# Tuning a minibinder against a SAM-dependent methyltransferase

The starting design is a 72-residue helical minibinder set against a SAM-dependent methyltransferase from Ligilactobacillus agilis.

Target sequence: MRSEDYLKKLTSYQIKMANLQCGLERIAQARQIIGAYQRQQLPQEVKTKLLFSEEELFNHPELMVLEDELLNLRQVVIEDFGIWHIFSQEWVADLKEYVGSGLGLELMAGNGVLSASISELIATDNLDWAGQDNESPQAWQRVEQLDAISALERYGLKANYIILAWAPDTSQVDWEILNWLRTKHWSGKFIVIGERNGATNSSKFWQEANLLKPRLLNQHHQAIDFINDEVFLVK

Starting design: DPNSGKARDKRHQNREPTKHYYNTTMTHASPALAAEFEEALFPVRAEPDPFKAFELFLPIAVEFVGRARAQQ

Backbone model:
């Protein structure tokens, strides 16, 4: 579904739910995200899961229909913008504070959405979009064509921090990255965004990684649906 | 690499919304209403396509939660 058609559906629910503040709040969050991406911008904040509590659903069963539509946001964002990791300007500010100055390297960066907001962050991707839900990407910033290991060979030892967001669960490249960093005794910050033992990353990666969950990196990182992605410092 | 890095619609395959709405109904339904709800779900459980199964499920869940609320 195109984002413009999705916004029309949200408007119809906004009218129907005019007296349900909890519904209007979730609709407003979804509209803010879509609207920002239509302008090639990050939403200022992501504060609300697009889910209702059991109590909200019991008291207003029509919210189940709205929730189903709200949960389509992820697929709309992927198909129309080629964005898997949904994050805010607030989160980027926290990330910058956490990593400090110095060279950053983003692996599997896709459309370069994060690197567009961080001038010292080199975005790399193999740019093989064939068979993905978005096969016609629109980069926000220059993305250098390098697979993850080639990117590490070129930039890894110079980087003060490395970001891997939403790595696939069907590949062990995430584990290969971890192994490369350990073998080289790299001493920077390896930051992984994903759902532990869930929708992202290989099971081998989750089994072998030592994870810390820094408060600063998570305080403004709100998962929007049933995929509970979080921000990890990986040792 | 097809299917890599995707969060595409695993919600329906994972049945997280189905469980959530089923539990909302069952937590509040009388035994008689719960039995009726289970009978109404027979076509949903017979549907092999999980996306179509959820499309059949959702209006049933909305109806039965409403009926459970009305009995309170």
């Amino acid at each position: 579904m195109r984002s413009e058609d999705y916004l029309k559906k949200l408007t119809s629910y906004q009218i129907k739910m005019a007296n349900l503040q909890c519904g209007l709040e979730r609709i407003a969050q979804a509209r803010q995200i879509i609207g920002a991406y239509q302008r090639q911008q990050l939403p200022q904040e992501v504060k609300t899961k697009l889910l209702f509590s059991e109590e909200e659903l019991f008291n207003h069963p029509e919210l189940m229909v709205l929730e189903d539509e709200l949960l389509n946001l992820r697929q709309v964002v992927i198909e129309d913008f080629g964005i898997w990791h949904i994050f805010s300007q607030e989160w980027v500010a926290d990330l910058k504070e956490y990593v400090g100055s110095g060279l950053g390297l983003e692996l599997m960066a896709g459309n370069g959405v994060l690197s567009a907001s961080i001038s010292e962050l080199i975005a790399t991707d193999n740019l093989d979009w064939a068979g993905q839900d978005n096969e016609s990407p629109q980069a926000w910033q220059r993305v250098e064509q390098l697979d993850a290991i080639s990117a590490l060979e070129r930039y890894g030892l110079k980087a003060n921090y490395i970001i891997l967001a939403w790595a696939p669960d069907t590949s062990q490249v995430d584990w290969e990255i971890l192994n490369w960093l350990r073998t080289k005794h790299w001493s920077g910050k390896f930051i992984v965004i994903g759902e532990r033992n869930g929708a992202t990353n290989s099971s081998k990666f989750w089994q072998e990684a030592n994870l810390l969950k820094p408060r600063l990196l998570n305080q403004h990182h709100q998962a929007i649906d049933f995929i509970n992605d979080e921000v990890f410092l990986v040792k | 690499d097809p299917n890599s890095g995707k969060a595409r619609d695993k919600r329906h395959q994972n049945r997280e919304p189905t469980k959530h709405y089923y539990n909302t109904t069952m937590t509040h339904a009388s035994p008689a209403l719960a039995a009726e709800f289970e009978e109404a779900l027979f076509p949903v459980r017979a549907e092999p396509d999980p996306f179509k199964a959820f499309e059949l499920f959702l209006p049933i869940a909305v109806e039965f939660v409403g009926r459970a609320r009305a009995q309170q």

The binder's helix 3 lays L58, V62, V65 and R69 along a largely nonpolar target patch around F58, P61 and M64. Helix 1 reaches the same patch through Y21, T24 and H28, while its N-terminal end sits by target W84, W166 and D169. All structures and effects on binding described here are computed predictions, not measurements.

Each round is compared with the working design, the best so far, which is initially the starting design.

## Helix 1 and the nonpolar patch

Round 1 makes R8N in helix 1, where the arginine only grazes target D133. Predicted binding is essentially unchanged. The pose shifts and the asparagine brushes target D169 and A199, suggesting that neither side chain contributes much here. The working design keeps R8.

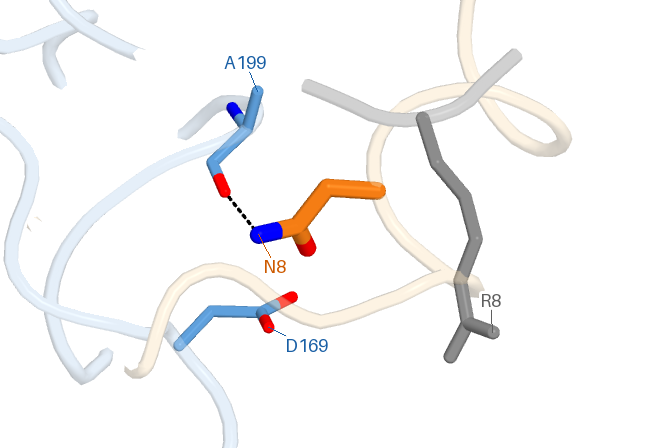
R8N near target D169 and A199, with the old side chain in gray, the new one in orange and target residues in blue. Throughout, dashed lines are the polar contacts of just the one model drawn; only those that persist from model to model count as bonds in the text.

Round 2 tests R69L in helix 3. The arginine rests against target F58 and N59 and hydrogen bonds to the N59 backbone. The mutation is predicted to destabilize the complex severely and is dropped. The variant cannot be placed reliably, but leucine plausibly lacks both the reach and the hydrogen bond donor this site uses.

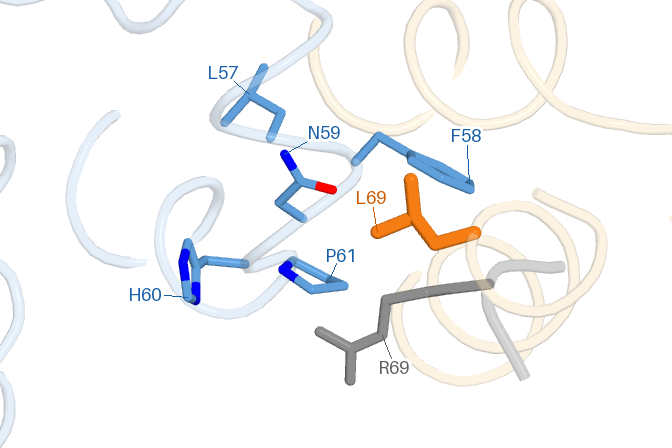
R69L laid onto the earlier pose, beside target F58, N59 and P61.

In round 3, V62Y replaces a helix 3 valine nestled against target P61 and M64. A much weaker binder is expected, so valine stays. The tyrosine retains only P61, the pose shifts, and binder T24 loses target M64. The ring is probably too large for this space.

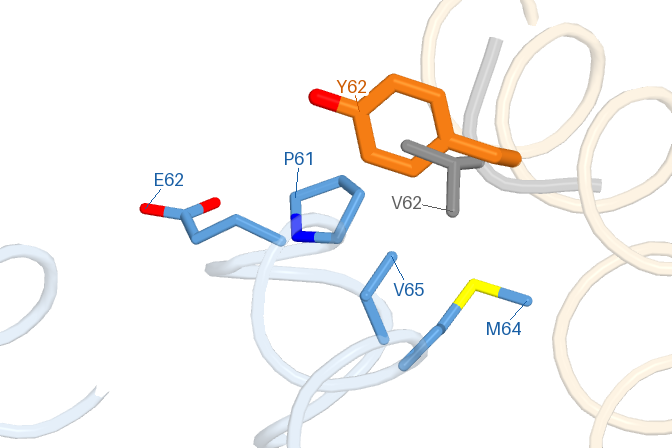
V62Y with target P61, E62, M64 and V65.

Round 4 pairs R11N with H28V in helix 1. R11 lies against target L71 and hydrogen bonds to its backbone and to N72, while H28 contacts target F58. The pair is predicted to destabilize the complex greatly and is set aside. No dependable pose emerges. Both shorter side chains may fall short of their partners, but their effects cannot be separated.

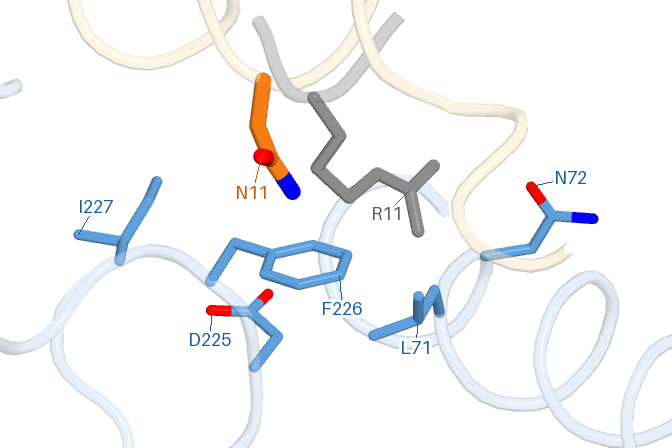
R11N with target L71, N72 and F226.

Round 5 introduces V65D at a binder valine that sits among target F58, P61 and M64. The variant is expected to be a far weaker binder and is not kept. Its placement is uncertain, but burying a carboxylate among nonpolar groups would likely strip it of water without offering a compensating partner.

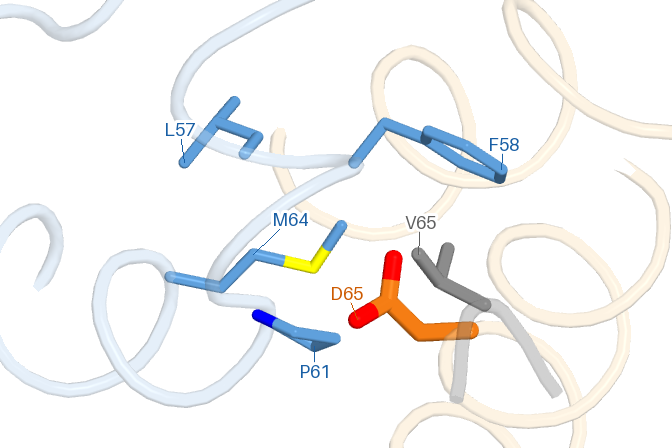
V65D laid onto the earlier pose, among target L57, F58, P61 and M64.

## Around the binder's N-terminus

Round 6 combines D1M, at a residue that skims target D128 and Q132, with P17V, at a helix 1 proline touching target F226. Together they are predicted to destabilize the complex, and neither is retained. M1 meets target W129 and Q132 and makes a backbone hydrogen bond to D125, while V17 keeps F226. Binder P2 and K10 gain contacts, but T24 loses target L57 and M64, a central loss that may outweigh those gains.

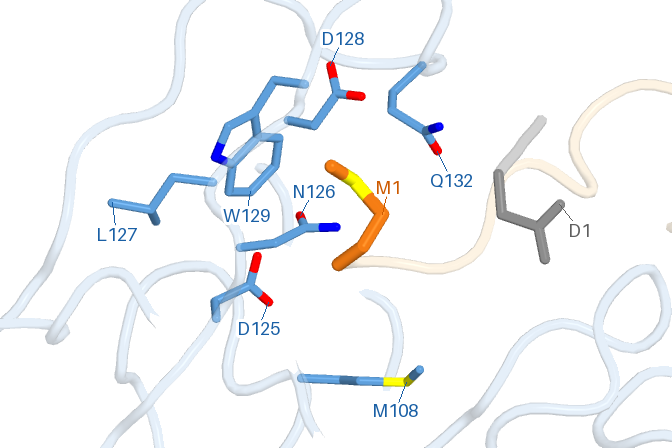
D1M with target D125, W129 and Q132, the old binder laid onto the new pose.

Round 7 brings A7L and N23Y into helix 1, where A7 sits against target W166 and N23 only brushes target E54. A much weaker binder is expected, and both are dropped. There is no trustworthy pose to inspect. Leucine might crowd the space by W166, though the tyrosine could also be responsible.

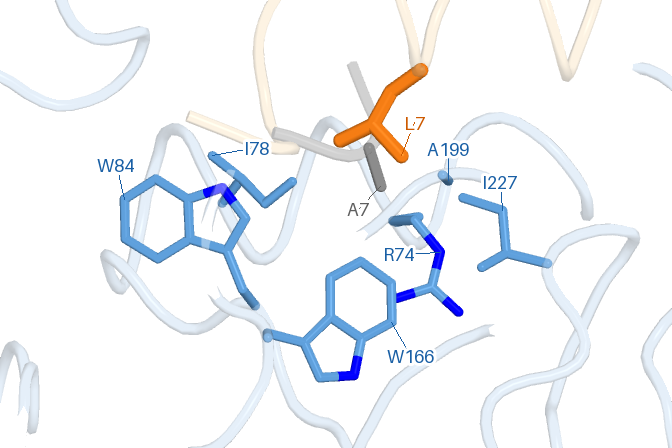
A7L with target I78, W84 and W166.

In round 8, S4G changes a loop serine that grazes target Q132, and A7G removes the methyl group beside target W166. The complex is predicted to be about as stable as before, so the working design stands. G4 has no lasting contact and G7 lightly touches target W84, suggesting that neither original side chain is essential.

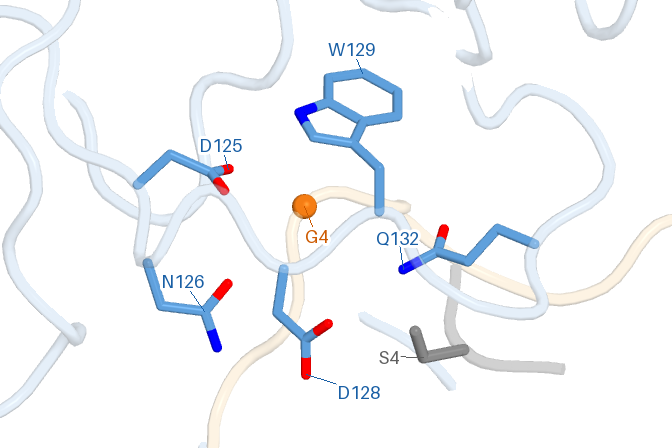
S4G near target D128, W129 and Q132, the old binder laid onto the new pose.

Round 9 joins N3R with L58A. N3, in the N-terminal loop, skims target T170, whereas L58 in helix 3 covers target M64, V65 and D68. The pair is predicted to destabilize the complex sharply and is discarded. In a shifted pose, R3 lies against target W84 and W166 and hydrogen bonds to the A165 and W166 backbones, but A58 loses touch with the target. New terminal contacts apparently cannot replace central packing, although neither mutation is tested alone.

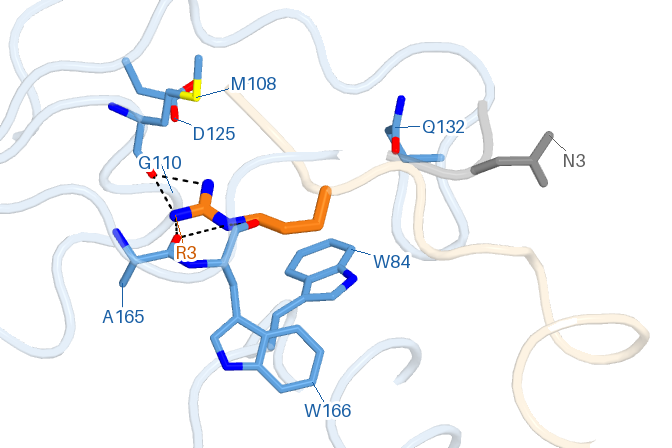
N3R with target W84, A165 and W166, the old binder laid onto the new pose.

Round 10 makes K10H at a helix 1 lysine that forms a salt bridge with target D169 and contacts A199. The variant is expected to bind about equally well, and K10 stays. Histidine loses the bridge and only grazes A199, while binder N3 gains target W84. The bridge may be worth little, or the new contact may offset it.

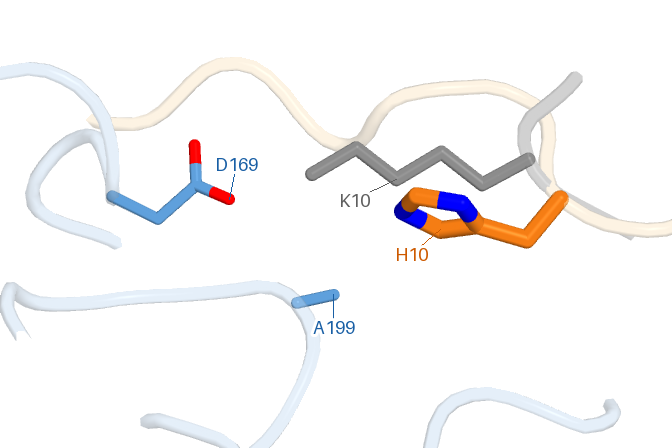
K10H with target D169 and A199.

## The flanks of the interface and helix 2

Round 11 tests F54E in helix 3, where the ring leans on target D68. This is predicted to destabilize the complex and is not adopted. The glutamate makes no persistent contact, probably because it gives up the ring's packing and brings like charges together.

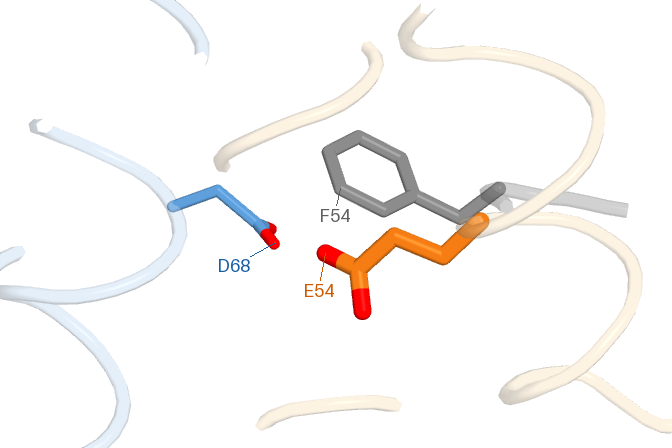
F54E beside target D68.

Round 12 places P43E in helix 2, at a proline with no regular target contact. No appreciable change in stability is predicted, and the proline remains. Although the pose shifts, the glutamate also stays clear of the target, which likely explains the indifference.

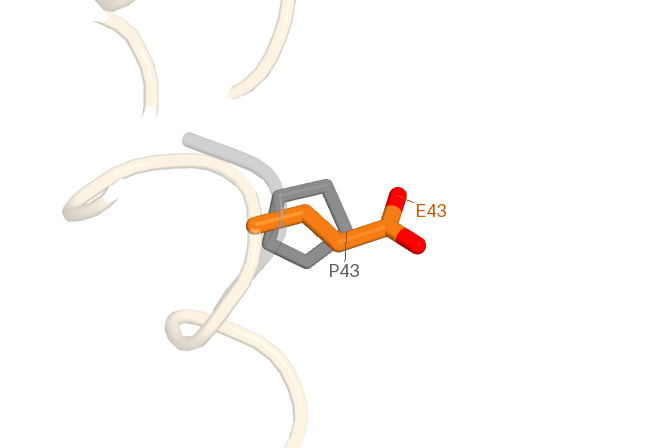
P43E, with no target residue close enough to draw.

Round 13 couples E16W, at a helix 1 residue touching target F226, with F54H, at the ring beside target D68. The result is expected to be a weaker binder and is left behind. W16 loses F226, whereas H54 keeps D68 and adds a hydrogen bond to it, and binder T27 settles against target E54. Either mutation could carry the cost, though both variants at binder position 54 are consistent with a preference for phenylalanine.

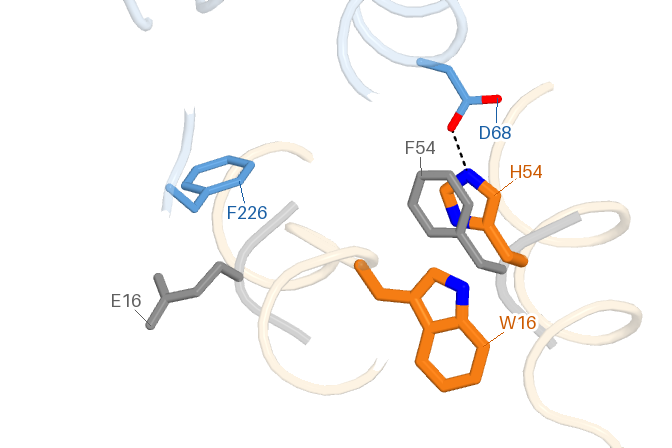
F54H and E16W with target D68 and F226.

## Helix 1 along target E54, E67 and F226

Round 14 makes T24L, at a threonine surrounded by target E54, L57, F58 and M64. The mutation is predicted to stabilize the complex and enters the working design. The pose shifts, leucine rests on L57 and F58, and binder H20 picks up target E54. Leucine has fewer partners, but its nonpolar surface probably suits them better than a hydroxyl does.

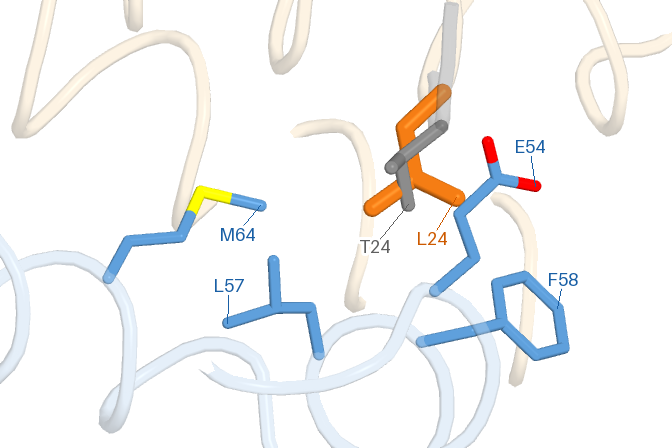
T24L with target E54, L57, F58 and M64.

In round 15, D9K reverses the charge of a residue that only skims target I227. Predicted stability holds level, so the mutation is not carried forward. The lysine finds no steady partner, suggesting that charge here matters little in this pose.

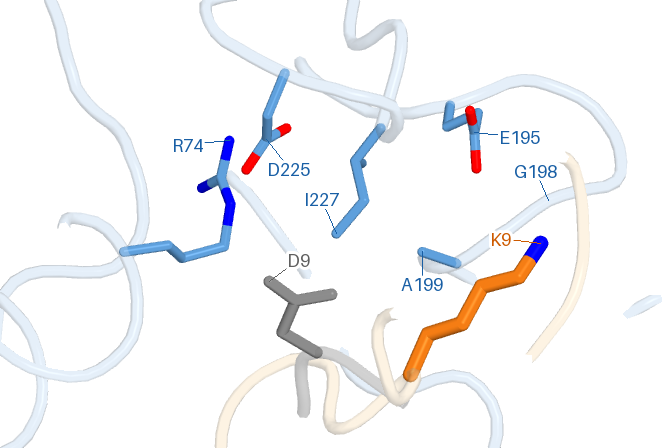
D9K near target R74, D225 and I227.

Round 16 combines E16M and H20Y. In the working design, E16 now just brushes target F226, and H20 lies against target E54. The variant is expected to be neither a stronger nor a weaker binder and is not kept. With the pose shifted, M16 is out of contact, while Y20 touches target L57 and hydrogen bonds to the E54 backbone. The contacts do not explain why this brings no gain.

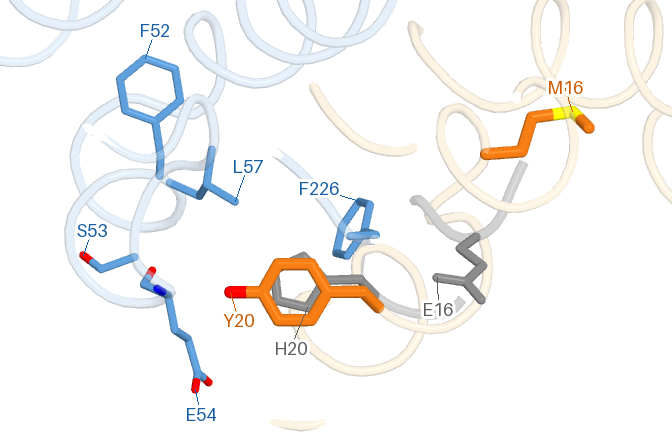
H20Y and E16M with target E54, L57 and F226.

Round 17 applies D9R and H20K, again changing the aspartate near target I227 and the histidine on target E54. A stronger binder is expected, and both mutations join the working design. The pose shifts, and K20 runs along target L57 and F226, forms a salt bridge with E67 and hydrogen bonds to the F52 backbone. R9 has no lasting contact. Lysine's nonpolar stem and charged tip seem well matched to this site, although its effect is not isolated.

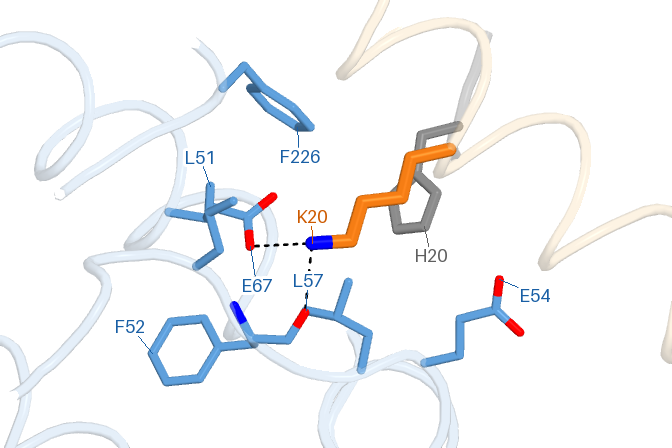
H20K with target F52, L57, E67 and F226.

Round 18 pairs P17L with T27K. The proline touches target F226, while the threonine has no steady contact in the working design. The pair is predicted to stabilize the complex and is carried forward. L17 spreads across target E67, D68, L71 and F226, and K27 forms a salt bridge with target E54. As the pose shifts, binder K6 pairs with target E79, and binder R9 bridges to target D133 and hydrogen bonds to Q75. Fuller packing and better charge matching may both contribute.

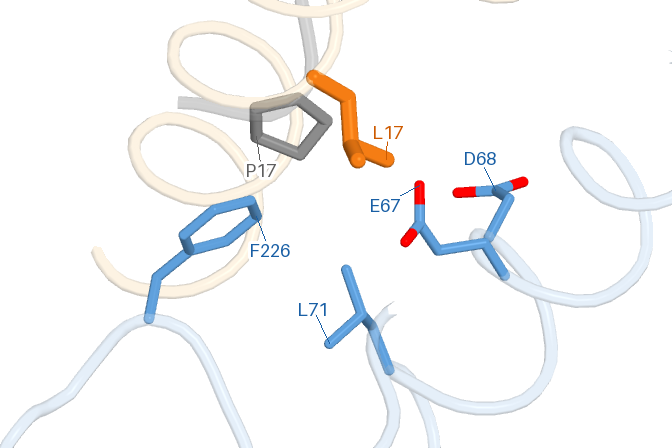
P17L with target E67, D68, L71 and F226.

## The whole interface

The best design of the series carries D9R, P17L, H20K, T24L and T27K. It is expected to be a far stronger binder than the starting design, and its interface is predicted with confidence.

Final design: DPNSGKARRKRHQNRELTKKYYNLTMKHASPALAAEFEEALFPVRAEPDPFKAFELFLPIAVEFVGRARAQQ

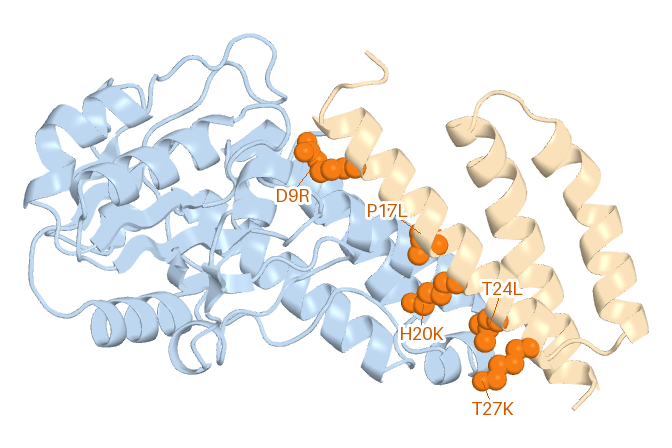
The final complex, with the target in pale blue, the binder in pale orange and side chains that differ from the start as orange spheres.

The predictions favor a closely fitted nonpolar core over target L57, F58, P61 and M64, supplied by binder Y21, L24, L58, V62 and V65. Around it, they favor arginine at binder position 69 to reach the target N59 backbone and phenylalanine at position 54 against target D68. The best design also keeps H28 on target F58 and sets L17 against target L71 and F226.

Along helix 1, the favored design answers the target's acidic surface with long, positive side chains: K20 for target E67, K27 for E54, K6 for E79, R8 for D169, R9 for D133 and K10 for D68. These pairings are best read as a pattern, since none is tested alone in the final pose.

The predictions argue against a bulky ring at binder position 62, negative charge at 54 or 65, and a shorter nonpolar residue at 69. They also discourage trading central packing, such as that of binder L58, for extra contacts at the N-terminus.